# Substitutions in a nanobody against a Marinobacter peptidase M15A domain protein

The target was the Peptidase M15A C-terminal domain-containing protein from Marinobacter sp.

Target sequence: MIDWSDYPNFTEAEMRCKGFAKGLCSCGGQADMKPSFMMTLQRVRNAFGRPMVVNSGFRCPDYDKFLGGAGIHPKGRAADIRVSGENAYHLLGCAYAMDVWGIGLKQHGPWPGRFMHLDTMSGPKRPRIWSYT

Starting nanobody, numbered sequentially rather than by an antibody scheme: QVQLQESGGGLVQAGGSLRLSCAASGTITSIYPTGWYRQAPGKERELVASITDDDKTNYADSVKGRFTISRDNAKNTVYLQMNSLKPEDTAVYYCAVVQEEGDYRGFSTAYWGQGTQVTVSS

Predicted starting complex, target first:
């Protein structure tokens, strides 16, 4: 079980599956994040030195499928961070330096909708950077 | 803000077909992930089918092979074609979309339709 005091810049609440409060799933608002991922994310946060707004942390399988996800957020090894412009440039550098092997970029469209996906997945499709359409 | 209008529900004999429509209007900035849910009396609402912004589809096991979700981007409308209907498909059907909100907190917002009744008689 996660001791959230080990990750002082993140909360259980912001990592909860956002589909539950919206009525899009029945998971009860799970936040089943892996401690190893949360440690990496905290290291990224320390190096970045700026607030990281979490759009999405844990997603239960049903909510992830609804959003068209690849099954990564249900594993508790990913977070989507709201970020654009100069902050996205710096966050990318910090994530690379901390061996974040999965980096997905949405840096087009309206500024408020821009984000960066960070994950610590391994296997044949990592390391990888990609763009969302 | 997004408004959703379901249509196409009604009474149908077992083995029959219906096509539900979910038309989106209002502040539409792009194509959204869209899902059809249903709720029978005394049961929890359940996801029946969904289609993503890049046309990836998912179905509940109970409807696979019978239901097909599709999208018409020109009309901002998502359809649920329901074939080989059974009495257990009787429910209020709702559509829902998720739009990523660009606020400082980064939360997405879900919008729900009012629902359309589907009744399948034996």
């Amino acid at each position: 079980m996660i001791d959230w005091s080990d990750y002082p810049n993140f909360t259980e609440a912001e990592m909860r599956c956002k589909g539950f409060a919206k009525g899009l799933c029945s998971c009860g608002g799970q936040a089943d994040m892996k401690p190893s991922f949360m440690m990496t994310l905290q290291r990224v946060r320390n190096a970045f030195g700026r607030p990281m707004v979490v759009n999405s942390g844990f997603r239960c399988p049903d909510y992830d499928k609804f959003l068209g996800g690849a099954g990564i957020h249900p594993k508790g090894r990913a977070a989507d961070i709201r970020v654009s412009g100069e902050n996205a440039y710096h966050l990318l550098g910090c994530a690379y330096a901390m061996d974040v092997w999965g980096i997905g970029l949405k840096q087009h469209g309206p500024w408020p909708g821009r984000f960066m996906h960070l994950d610590t997945m391994s296997g044949p499709k990592r390391p990888r950077i990609w763009s969302y359409t | 803000q997004v408004q959703l209008q379901e249509s196409g529900g009604g009474l149908v004999q077992a083995g029959g077909s219906l096509r539900l429509s979910c038309a989106a209007s209002g502040t539409i900035t792009s194509i959204y992930p869209t899902g059809w849910y249903r709720q029978a009396p005394g049961k929890e609402r359940e996801l029946v089918a969904s289609i993503t912004d890049d046309d990836k589809t998912n179905y509940a096991d109970s409807v696979k092979g019978r239901f097909t979700i599709s999208r018409d981007n020109a009309k901002n409308t998502v359809y649920l074609q329901m074939n080989s209907l059974k009495p257990e498909d009787t429910a209020v059907y709702y559509c829902a979309v998720v739009q990523e909100e660009g606020d400082y907190r980064g939360f997405s917002t879900a919008y729900w339709g009012q629902g359309t009744q589907v009744t399948v008689s034996s």

None of these binders was made or tested, so every structure and outcome here is a computed prediction.

## 1. F107→W + A110→L

The F107→W + A110→L variant was one to drop, predicted to bind worse than the starting nanobody, which remained the working design. In the binder's CDR3, F107 had grazed target N55, while A110 had packed against target K22 and L24. Both substitutions added bulk, so crowding was plausible, but the variant could not be placed reliably enough to tell.

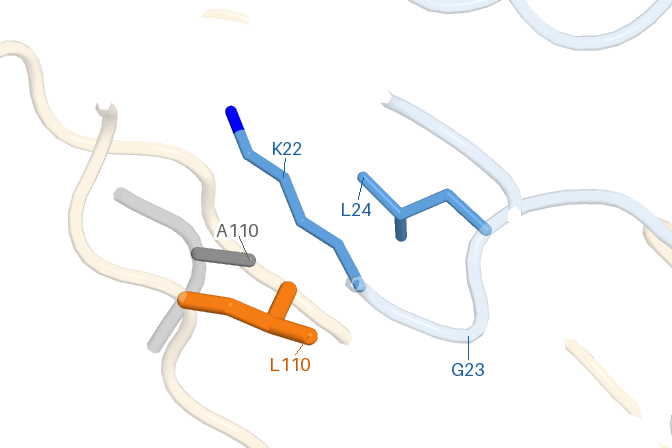
A110→L beside target K22, G23 and L24, with the old side chain gray, the new one orange and target residues blue. Each close-up shows one of several predicted models, with close polar atoms joined by dashes; the text counts only contacts that most of the models share.

## 2. G35→K + T52→I + N58→S

In the prediction, G35→K + T52→I + N58→S seemed to bind less strongly than the working design, and it was discarded. Binder G35 in CDR1 had brushed target F66. In CDR2, T52 had skimmed target K65 through G68, and N58 had rested on target K65. No dependable pose emerged. A long, charged lysine may have fitted poorly beside the aromatic ring, though any of the three could have been responsible.

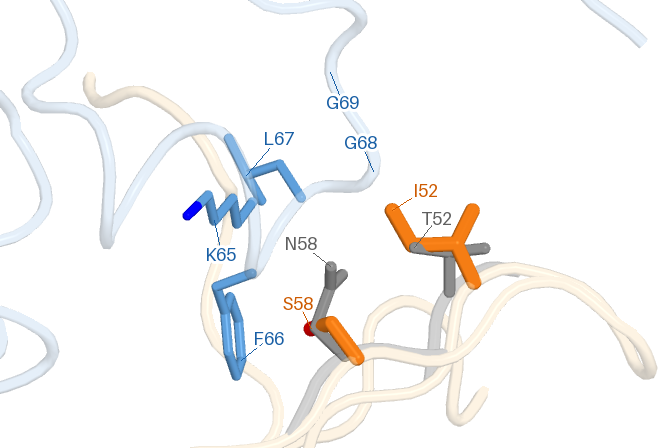
T52→I and N58→S laid onto the earlier pose, near target K65 through G69.

## 3. P33→S + G102→D

Predicted binding after P33→S + G102→D was stronger, and both entered the working design. In CDR1, P33 had packed against target F66 and L67. Serine kept the F66 packing and added a hydrogen bond to that residue's backbone, something proline has no donor for. In CDR3, G102 had grazed target P112 and G113, and aspartate only grazed P112. The new bond was the likelier explanation, although neither substitution was tried alone.

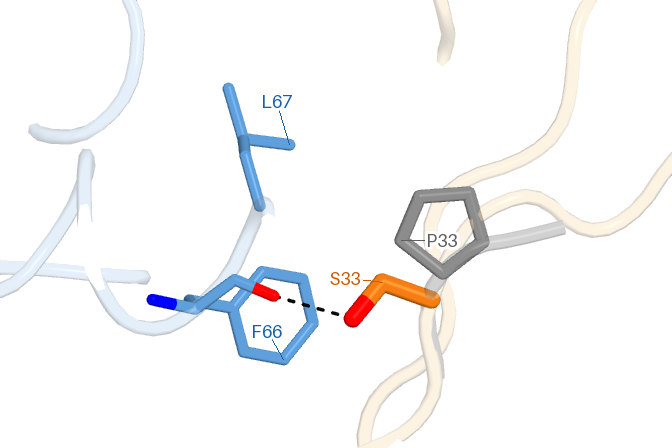
P33→S beside target F66 and L67.

## 4. S33→N + S50→N

With S33→N + S50→N included, the binder was expected to underperform the working design, so neither was kept. Both asparagines still packed on target F66. Binder N50, in CDR2, gained hydrogen bonds to the backbone of target K65 and F66, but position 33 lost its own, and framework R45 lost its bond to target G23. The new bonds apparently did not make up for the old ones.

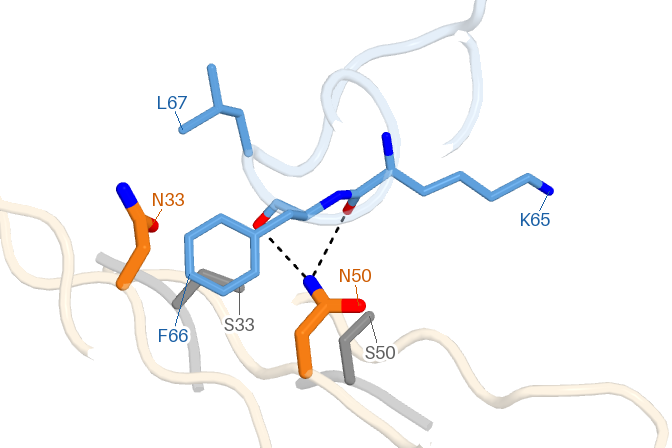
S33→N and S50→N beside target K65, F66 and L67.

## 5. Y104→N

As modelled, Y104→N appeared neutral and was not adopted. The CDR3 tyrosine had made no lasting contact, and the smaller asparagine only brushed target R82. Binder R45 again lost its bond to the backbone of target G23, which suggested that this bond alone mattered little.

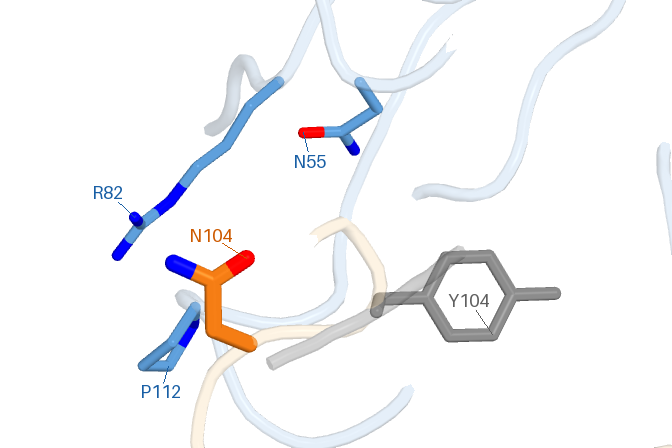
Y104→N near target N55, R82 and P112, with the old binder laid onto the new pose.

## 6. D103→G + R105→P + G106→I

The binder bearing D103→G + R105→P + G106→I was predicted to engage the target far less tightly than the working design, and was set aside. In CDR3, D103 had lightly touched target R82, R105 had no consistent partner, and G106 had grazed target N55. The variant had no trustworthy pose, and those faint contacts did not explain the drop. Adding proline and relocating a glycine may have changed the shapes the loop could adopt.

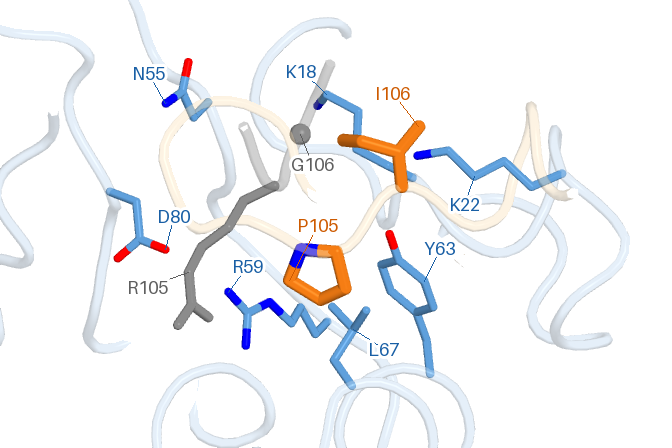
R105→P and G106→I laid onto the earlier pose, with target residues including K18, K22, N55 and Y63.

## 7. D103→G + Y104→N + S108→G

The D103→G + Y104→N + S108→G variant was a keeper, predicted to bind better, and became the working design. Binder G103 brushed target K106 and G113, and binder N104 hydrogen-bonded to target N55. Binder S108 had by then been only grazing target K22, and glycine restored the backbone hydrogen bond seen at the start.

Elsewhere, binder Y32 bonded to the backbone of target L67, while binder D102 packed on target P112 and made a backbone-to-backbone bond with G113. Since Y104→N alone had been neutral, the flexible glycines may have let CDR3 settle into a better fit.

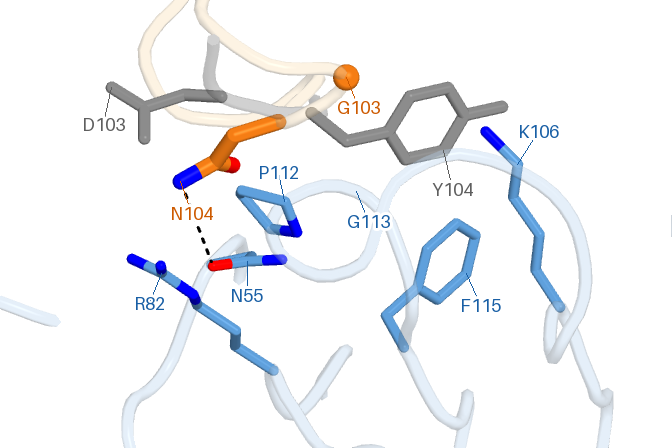
D103→G and Y104→N among target residues including N55, K106, P112 and G113.

## 8. S33→I + G103→H

The S33→I + G103→H variant seemed, as computed, to bind far less strongly than the working design, which stayed unchanged. Isoleucine packed on target F66 and L67 but lost serine's hydrogen bond, and histidine only skimmed target K106 and F115. Binder S50 moved its bond from the backbone of target K65 to that of F66, and the backbone of binder Y59 bonded to K65. Hydrophobic packing may have been a poor trade for the hydroxyl, though losing the glycine could also have hurt.

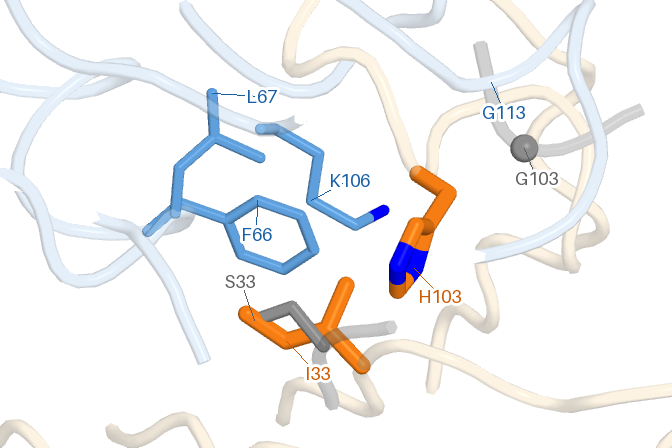
S33→I and G103→H with target F66, L67, K106 and G113.

## 9. S33→E + T34→I + K56→V

Modelled binding after S33→E + T34→I + K56→V was much weaker, and all three were dropped. Binder S33 had bonded to target F66, whereas binder T34 and K56 had only grazed target F66 and G68, respectively. With no reliable pose the cause stayed uncertain, but a long, charged glutamate beside a hydrophobic patch was a reasonable suspect.

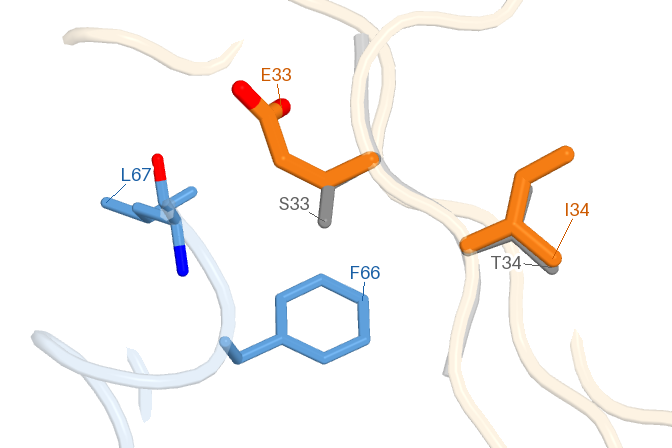
S33→E and T34→I laid onto the earlier pose, beside target F66 and L67.

## 10. T34→M + V98→I

With T34→M + V98→I in place, the binder was expected to outbind the working design, and both were carried forward. In CDR3, V98 had packed on target F66 alone. Isoleucine, one carbon larger, reached target L24 as well, and binder A96 also came to rest on F66. In CDR1, M34 merely brushed that ring, as threonine had. Fuller hydrophobic packing probably helped, although an indirect effect of methionine could not be excluded.

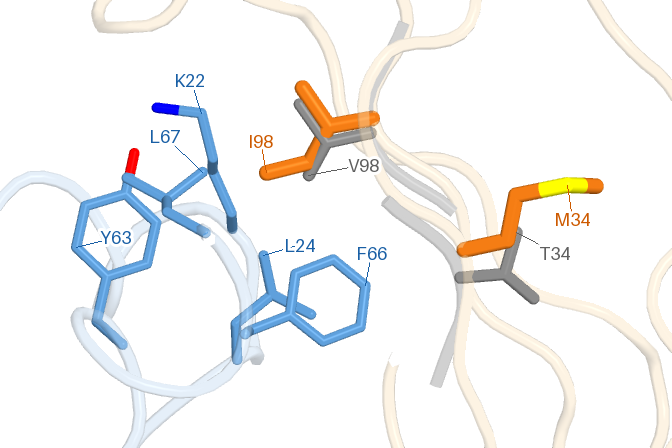
T34→M and V98→I with target K22, L24, Y63, F66 and L67.

## 11. S33→D

According to the prediction, S33→D appeared to compromise binding severely, so serine stayed. Aspartate lost both the hydrogen bond and the packing on target F66. Binder Y32 let go of target L67 and binder A96 of F66, which new contacts from binder L47 to target K65 and from binder S50 to the F66 backbone did not offset.

This design isolated position 33. A charged aspartate cannot donate a side-chain hydrogen bond and is costly to bury, which likely made it a poor match here.

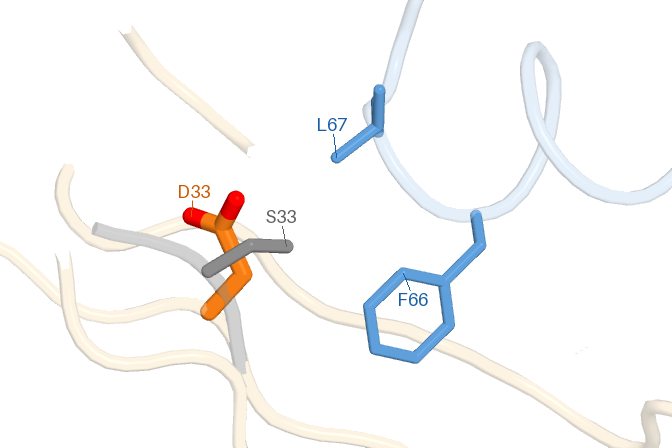
S33→D beside target F66 and L67.

## 12. S33→W + G103→D + N104→H

The binder bearing S33→W + G103→D + N104→H was computed to engage the target far less tightly than the working design, and went no further. It replaced two hydrogen-bonding residues, S33 at target F66 and N104 at target N55, along with a CDR3 glycine. Tryptophan may have been too large for serine's place, but there was no credible pose to confirm this.

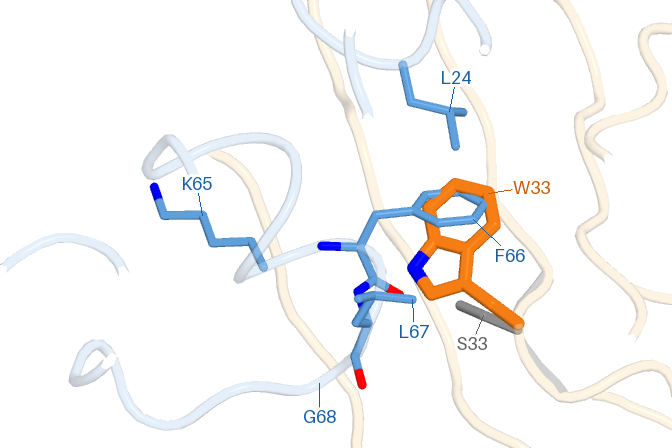
S33→W laid onto the earlier pose, near target L24 and K65 through G68.

## 13. S33→Q + S50→G

The S33→Q + S50→G variant was one to discard, with far worse predicted binding. Glutamine kept the bond to the backbone of target F66 and packed on F66 and L67, but glycine gave up binder S50's contacts with target K65 and F66. Binder Y32 and A96 lost packing too, although binder N104 gained packing on target F115 and the backbone of binder G106 bonded to target Y63. A hydrogen bond from position 33 was evidently not enough. Glutamine's length, the missing S50, or both could have done the damage.

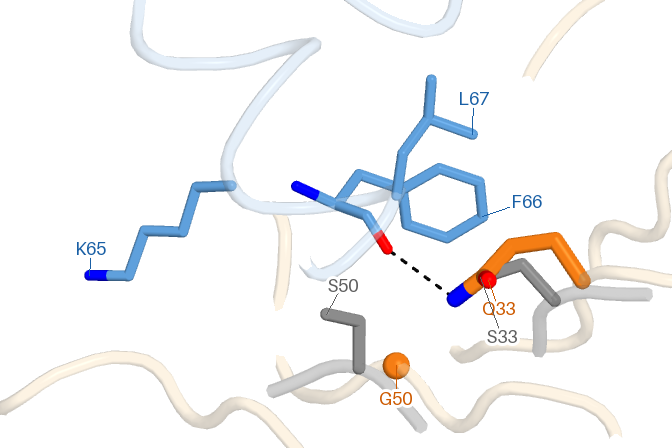
S33→Q and S50→G beside target K65, F66 and L67.

## 14. G35→S + S50→D + G106→R

It seemed from the modelling that G35→S + S50→D + G106→R bound far less strongly than the working design, so it was rejected. Binder G35 had grazed target F66, binder S50 had packed on it and bonded to the target K65 backbone, and binder G106 had skimmed target K18, K22, N55 and Y63. The variant could not be placed with confidence. Aspartate against an aromatic ring and arginine near two lysines were both plausible liabilities.

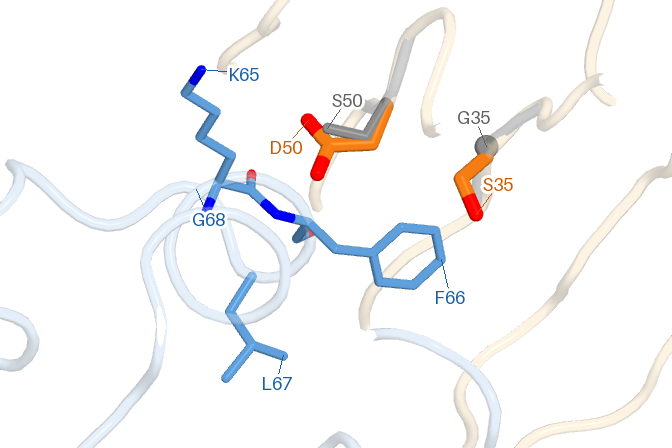
G35→S and S50→D laid onto the earlier pose, near target K65 through G68.

## 15. I98→R

Computed binding after I98→R was far weaker, and isoleucine was retained. It had packed against target L24 and F66, whereas the arginine variant gave no reliable pose. The likely reason was that two hydrophobic side chains offered nothing to compensate for burying a large, charged group.

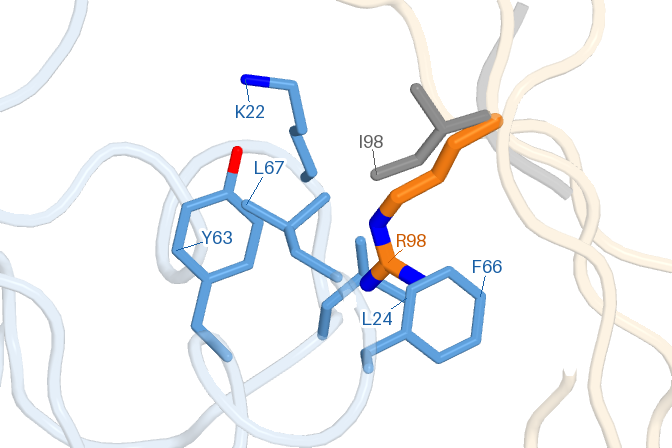
I98→R laid onto the earlier pose, with target residues including L24 and F66.

## 16. S33→Y + G106→V

As long as it carried S33→Y + G106→V, the binder was predicted to fall far short of the working design, and neither was kept. Tyrosine packed on target F66 and L67 without serine's hydrogen bond, and valine only brushed target K22, N55 and S56. Framework E44 gained a bond to target S26, but binder Y32 lost its bond to target L67 and binder A96 left F66. Those losses resembled the ones after S33→D, pointing tentatively to position 33.

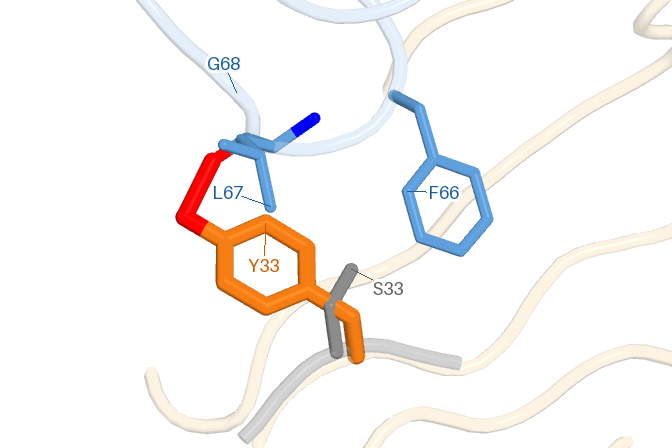
S33→Y beside target F66, L67 and G68.

## 17. G106→I

In the prediction, G106→I appeared to boost binding, and it joined the working design. Where the CDR3 glycine had made only glancing contacts, isoleucine packed on target N55 and S56, and its backbone hydrogen-bonded to target K22. Framework E44 bonded to target S26, and framework L47 gained packing and a backbone bond with target D62.

The side chain probably filled space that glycine had left empty. It had also been part of design 6, so that loss likely came from the accompanying substitutions or the different loop context.

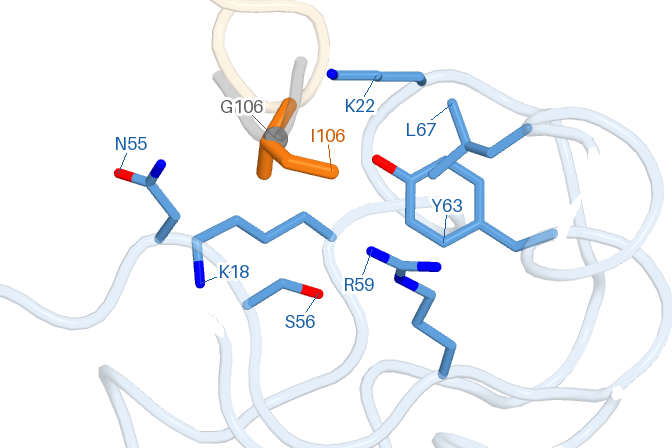
G106→I among target residues including K22, N55 and S56.

## The best design and what the predictions favored

Design 17 was the best overall, with a confidently modelled interface and far better predicted binding than the start. It carried P33→S + T34→M + V98→I + G102→D + D103→G + Y104→N + G106→I + S108→G.

Final sequence: QVQLQESGGGLVQAGGSLRLSCAASGTITSIYSMGWYRQAPGKERELVASITDDDKTNYADSVKGRFTISRDNAKNTVYLQMNSLKPEDTAVYYCAVIQEEDGNRIFGTAYWGQGTQVTVSS

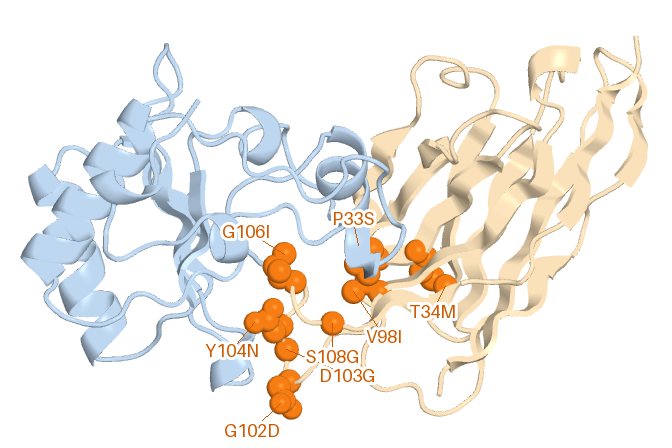
The final complex, with the target pale blue, the binder pale orange and side chains that differ from the start as orange spheres.

The predictions favored a binder that surrounded target F66 and hydrogen-bonded to the backbone from K65 to G68. Binder Y32, S33, S50, K56 and N58 supplied those bonds, with small, neutral serine preferred at 33 and 50. Hydrophobic packing came from binder Y37, A96 and I98 on target F66, and from Y37, I98 and framework W112 on target L24.

In CDR3, they favored isoleucine at 106 against target N55 and S56. Glycines at 103 and 108 and asparagine at 104 helped as a group. In the final model, binder D102 and N104 bonded to the backbone of target G113 and P112, respectively, while the backbones of binder I106 and G108 held target K22.

The predictions argued most directly against charge beside target F66, as S33→D and I98→R each showed alone. Every design that put a larger residue in place of binder S33, or replaced binder S50 or G35, also fared worse, although apart from S33→D those substitutions always came with others.